# Nanobody edits against Cmr5

The target is the CRISPR type III-B/RAMP module-associated protein Cmr5.

Target sequence: MSKLAELFENEAIKDFGKALRRALRIGEDYSSLVELEYVESKEQFVEAIKRFLRRYETLAKKGYKGKPLTRPKETSLVELMRLVDEYGVKLVRSALISYTLVKGGEENE

Starting nanobody, numbered sequentially along the chain: QVQLQESGGGLVQAGGSLRLSCAASGNIDDIAVIGWYRQAPGKERELVASIFSFWRSNYADSVKGRFTISRDNAKNTVYLQMNSLKPEDTAVYYCAALRYINLKSVRPSPDEIDYWGQGTQVTVSS

All structures and all gains or losses in binding are computed predictions, with no measurement to confirm them.

## Y100L

The first mutant edits Y100 in the nanobody's CDR3, whose ring rests against V46, K50 and L77 of the target's helices. Leucine is predicted to destabilize the complex severely. It keeps target V46 and L77 and reaches M81, but loses K50. A broad ring may cover this surface, including the lysine's hydrocarbon stem, better than a branched chain. The starting sequence remains the working design.

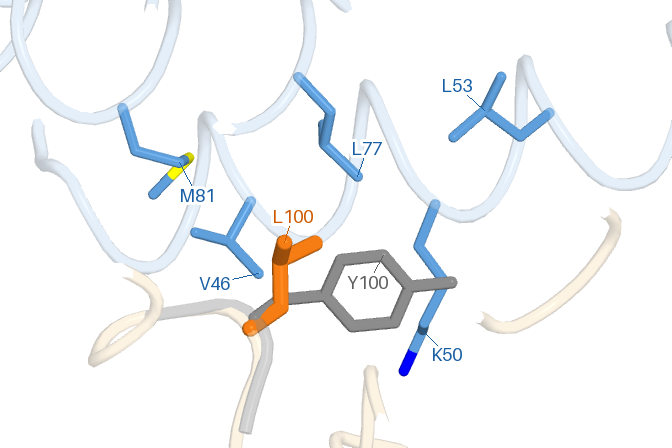
Y100L with target V46, K50, L53, L77 and M81; in close-ups the old side chain is gray, the new one orange and the target blue. Each close-up shows one of several predicted models, with close polar atoms joined by dashes; some don't hold up in repeat predictions, and the text doesn't count them.

## F52H

F52, in the binder's CDR2, lies against target E74 and L77. With histidine, the modelled interaction is essentially unchanged, and the edit is not kept. H52 only grazes E74. Binder W55 trades target R71 for K73, and binder D29 loses its salt bridge to target R54. The phenylalanine's contacts seem to contribute little.

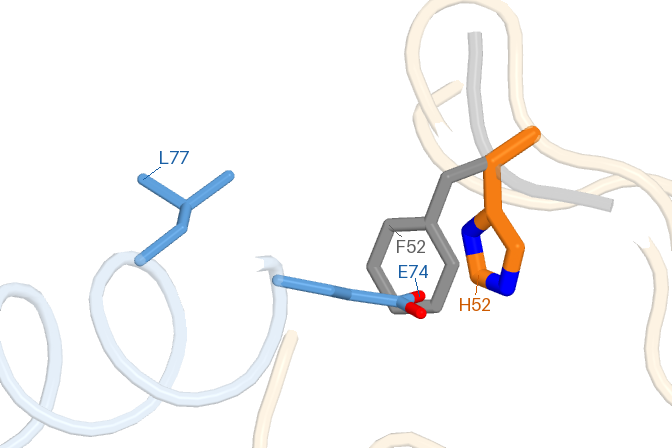
F52H beside target E74 and L77.

## F54H + V106S

Binder F54 in CDR2 touches target L53 and E57, while V106 in CDR3 touches target E74 and T75. This mutant is predicted to bind more weakly and is set aside. H54 makes no consistent contact, and S106 just brushes target V78. Both edits give up nonpolar surface, a plausible cost, but their shares cannot be separated.

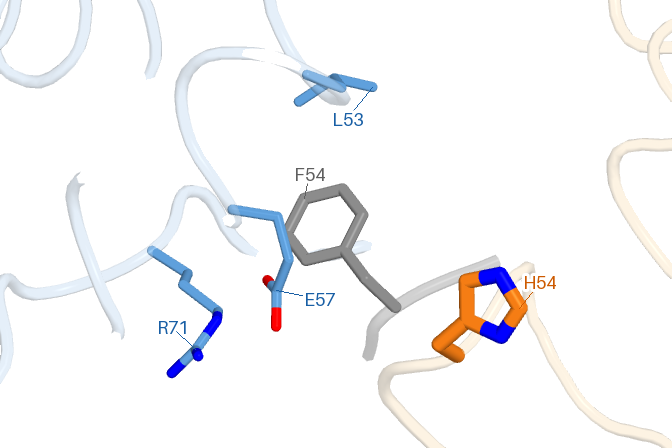
F54H with target L53, E57 and R71.

## R56L

R56 in CDR2 has only marginal contact with target E74. Leucine here is computed to be unfavorable, so arginine stays. L56 sits more fully against E74, and binder W55 gains target E57. The added contact may not pay because it puts a greasy group beside a carboxylate that prefers water or a polar partner.

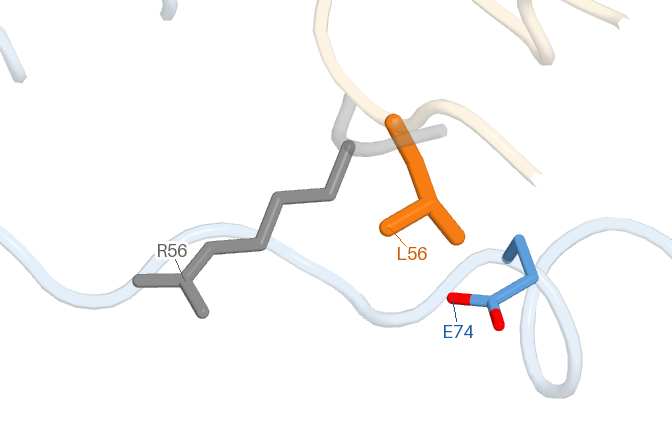
R56L next to target E74.

## L103S

CDR3 residue L103 meets the target's hydrophobic L77 and V78. The modelled interaction gets much weaker with serine, and the edit is dropped. The mutant cannot be placed reliably on the target, so its contacts are unknown. A small hydroxyl side chain presumably cannot cover this nonpolar patch.

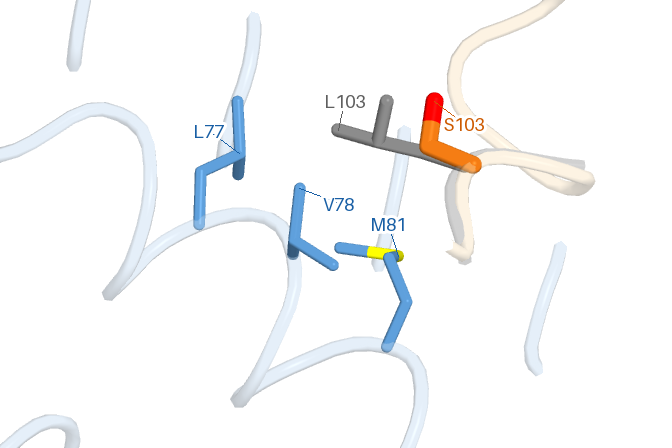
L103S with target L77, V78 and M81.

## F52M + W55F

Binder F52 touches target E74 and L77. W55, also in CDR2, contacts target L53, R71, P72 and L77 and hydrogen-bonds to the P72 backbone. Together the edits are predicted to stabilize the complex, and this mutant becomes the working design.

M52 retains only E74. F55 gives up the hydrogen bond and settles against target L53, K73, E74 and L77. Binder F54 gains target K50, while binder D30 loses its salt bridge to that lysine. The smaller ring may seat better, though neither edit can be credited alone.

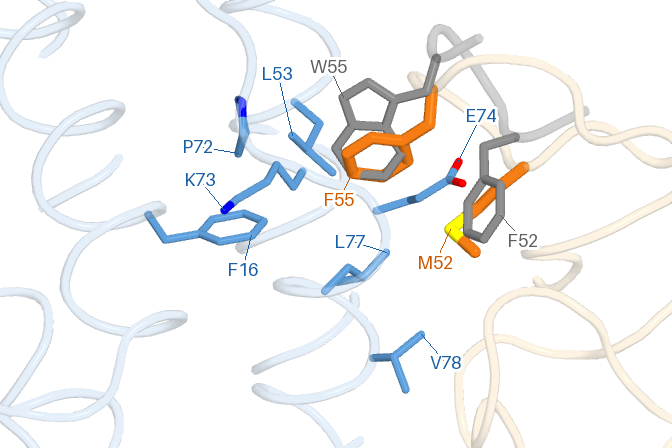
W55F and F52M amid target F16, L53, P72, K73, E74, L77 and V78.

## D30Y

In CDR1, D30 sits close to a like charge, target E47. Tyrosine is computed to be strongly unfavorable and is not adopted. Y30 only skims target E47 and K50. Removing the apparent repulsion evidently is not enough: the aspartate may still benefit from K50 nearby or help shape the loop, but the contacts do not explain so large a loss.

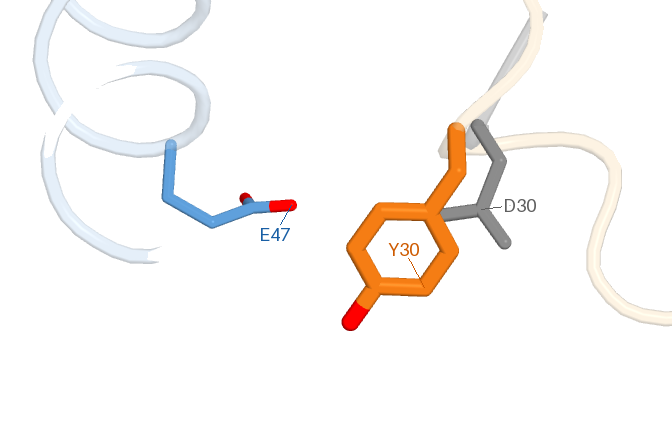
D30Y near target E47.

## S105N

S105 in CDR3 makes glancing contact with target V78. The asparagine mutant is predicted to bind more weakly, leaving the working design as it is. N105 is just as peripheral. Binder D30 regains its salt bridge to target K50 and binder F54 loses that residue, but these distant shifts offer no clear cause.

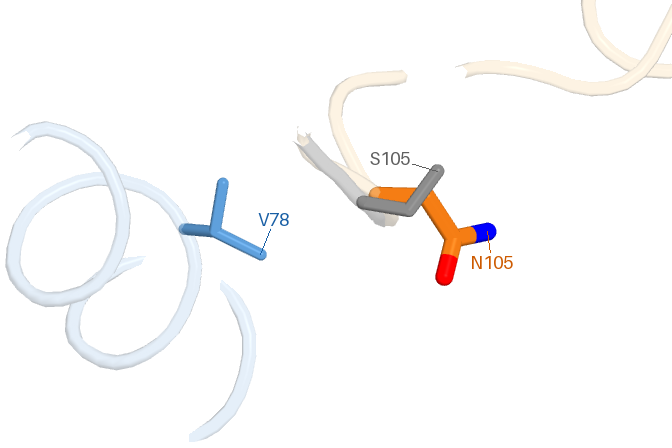
S105N beside target V78.

## F55Q

Binder F55 is nestled among target L53, K73, E74 and L77. With glutamine, the modelled interaction gets far weaker, so phenylalanine stays. Q55 holds no stable contact, and neighboring F54 loses target K50 and R54, although binder D30 again pairs with K50. The ring at 55 probably both covers the two leucines and steadies its loop.

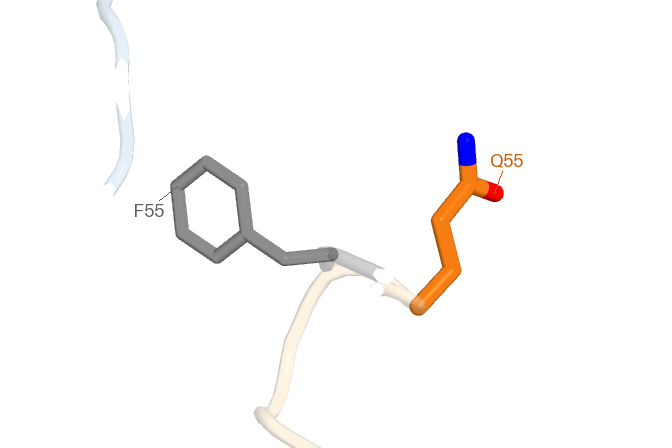
F55Q, with the old binder laid onto the new pose and no target residue close enough to draw.

## N58K

N58 in CDR2 hydrogen-bonds to target E74. Lysine is predicted to tighten binding and joins the working design. K58 forms a salt bridge with E74, while binder M52 loses its contact with that glutamate and F55 loses target L53. Pairing a positive charge with the carboxylate likely outweighs the lost packing.

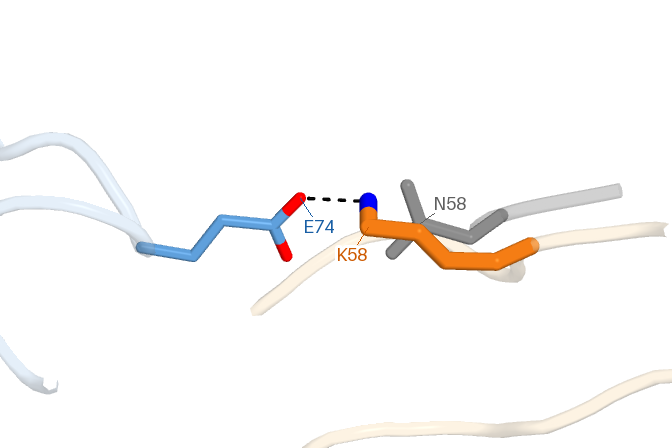
N58K with target E74.

## Y100M

In the working design, binder Y100 now contacts target V46 and K50. Methionine is computed to be highly unfavorable and is discarded. M100 touches both residues and adds target L77. Elsewhere, binder D30, M52 and I101 gain target K50, E74 and V46 respectively, while L103 loses target M81. The contacts alone do not explain the result; as with leucine, the tyrosine's flat, rigid shape or its hydroxyl may be what is missing.

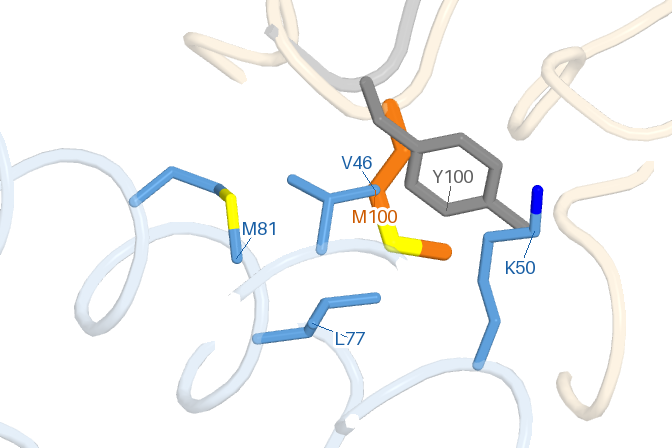
Y100M with target V46, K50, L77 and M81.

## F54R + F55V

Binder F54 leans on target K50, L53 and R54, and F55 on target K73, E74 and L77. The pair of edits is predicted to destabilize the complex greatly and is not kept. No trustworthy binding arrangement emerges. Two rings disappear and a positive charge arrives near two basic target residues; either change could be responsible.

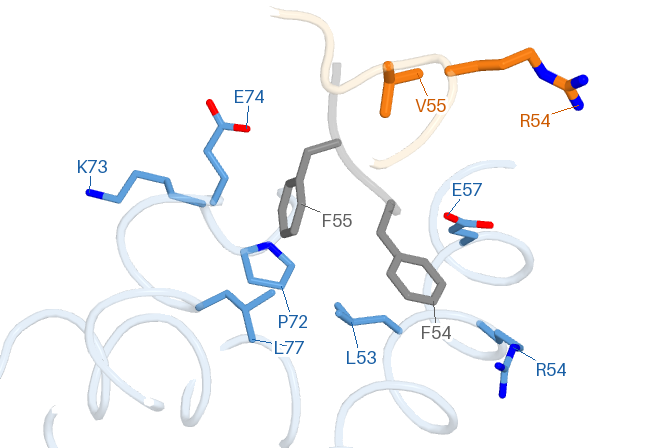
F54R and F55V laid onto the earlier design's pose, with target L53, R54, E57, P72, K73, E74 and L77.

## V106Y

Binder V106 fits against target E74 and T75. The tyrosine mutant is predicted to bind much more weakly, and valine remains. Y106 keeps T75 but loses E74, which suggests that the large ring cannot occupy the space used by the compact valine.

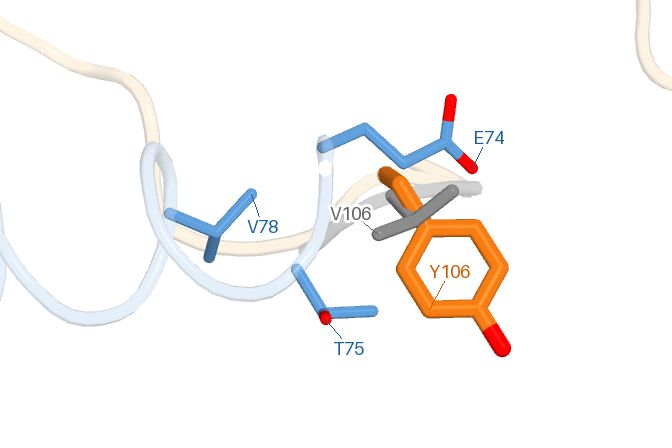
V106Y with target E74, T75 and V78.

## Y100G

This edit removes the binder side chain that lies on target V46 and K50. The modelled interaction weakens drastically, and the mutant is set aside. Its position on the target is uncertain. Glycine probably leaves the patch uncovered and may also loosen CDR3.

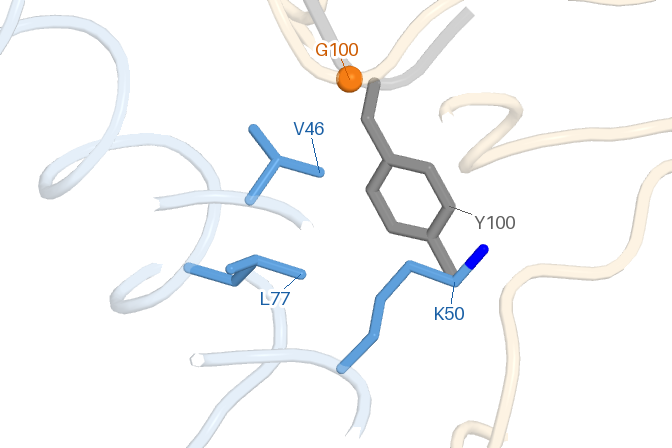
Y100G with target V46, K50 and L77.

## R56G

Binder R56 still only brushes target E74. Glycine is computed to be favorable and is carried into the working design. G56 hardly touches E74 either, but neighboring F55 recovers target L53. Since leucine was unfavorable here, the benefit may come from shedding bulk or freeing the backbone, letting the adjacent ring sit better.

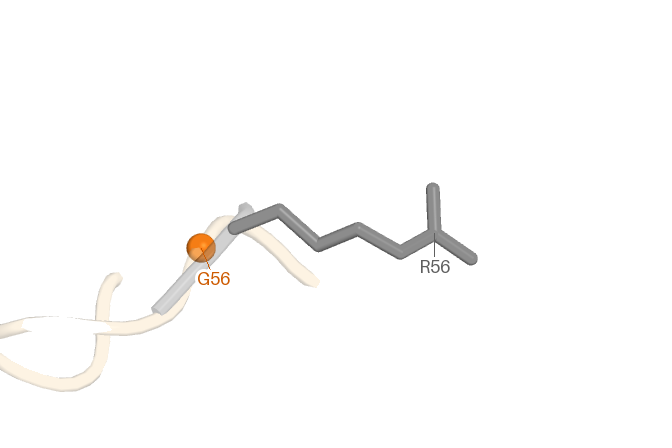
R56G, with no target residue close enough to draw.

## F55I + Y100R

Binder F55 contacts target L53, K73, E74 and L77, while Y100 now contacts target V46, K50 and L77. This combination is predicted to bind far more weakly and is dropped. No dependable pose is found. Both rings flanking target L77 are gone, and arginine may be repelled by target K50, but the effects cannot be told apart.

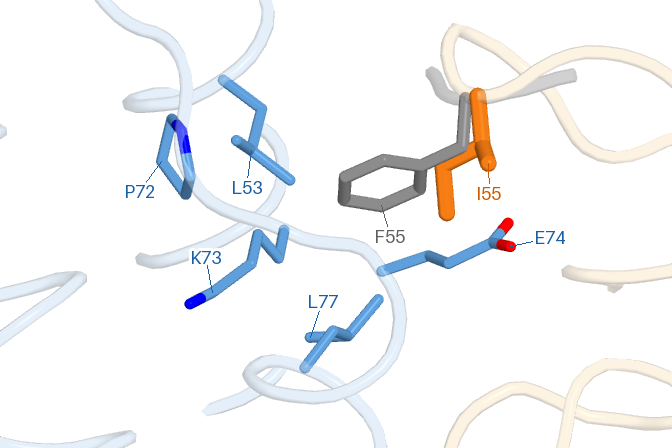
F55I laid onto the earlier design's pose, with target L53, P72, K73, E74 and L77.

## Y100S + S105Y

Binder Y100 covers target V46, K50 and L77, whereas S105 lightly touches target V78. The double edit is computed to be very unfavorable, and the working design stands. The complex cannot be modelled with confidence. Losing Y100 could suffice, judging by the single edits there, so this says little about tyrosine at 105.

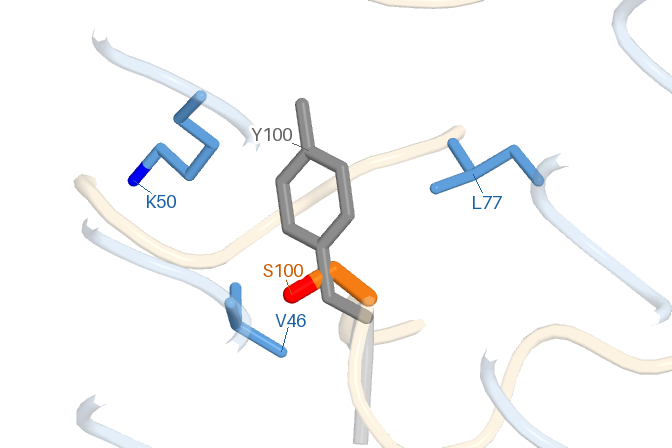
Y100S laid onto the earlier design's pose, with target V46, K50 and L77.

## F55S

Serine replaces the binder ring that spans target L53, K73, E74 and L77. The edit is predicted to destabilize the complex sharply and is not retained. The mutant has no well-defined placement. Like glutamine, serine probably offers too little nonpolar surface for the two leucines.

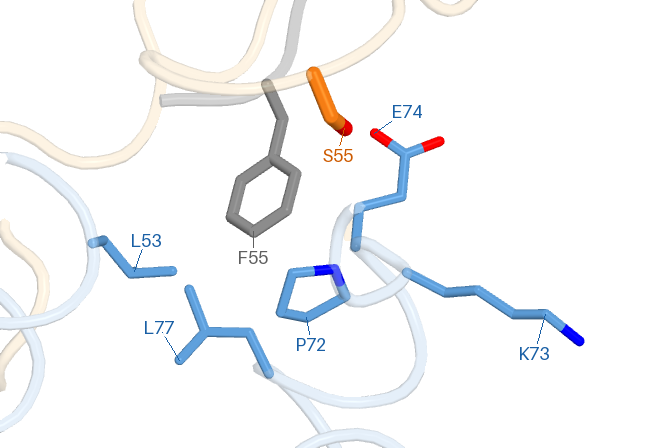
F55S with target L53, P72, K73, E74 and L77.

## The resulting design

The best design carries F52M + W55F + R56G + N58K, all in CDR2. Its interface is modelled with confidence, and it is predicted to bind much more tightly than the starting nanobody.

Final sequence: QVQLQESGGGLVQAGGSLRLSCAASGNIDDIAVIGWYRQAPGKERELVASIMSFFGSKYADSVKGRFTISRDNAKNTVYLQMNSLKPEDTAVYYCAALRYINLKSVRPSPDEIDYWGQGTQVTVSS

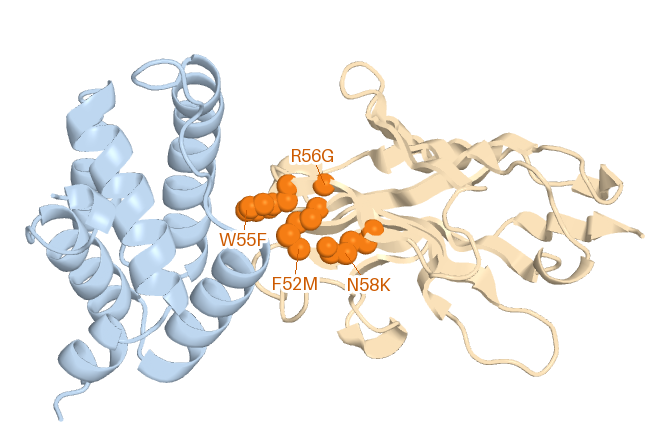
The whole final complex, with the target pale blue, the binder pale orange and side chains that differ from the start as orange spheres.

## What the predictions favor

Cmr5 presents a largely helical, nonpolar surface of V46, L53, L77, V78 and M81, bordered by charges. The predictions favor covering it with tyrosine at binder position 100, phenylalanine at 55 and a hydrophobic residue such as leucine at 103. Binder F54 adds cover over target K50, L53 and R54, though it was never edited alone.

Around this core, they favor lysine at binder 58 to pair with target E74, glycine at 56, compact valine at 106, and keeping D30 and S105. Position 52 appears tolerant. The backbone hydrogen bonds from binder D29 to target K50 and from binder I101 to target K42 persist, but their importance is untested.

The edits to avoid are polar replacements at binder 55 or 103, non-aromatic ones at 100 even when hydrophobic, tyrosine at 30 or 106, leucine at 56 and asparagine at 105. Extra contact alone does not ensure tighter predicted binding; shape and charge need to suit the target surface.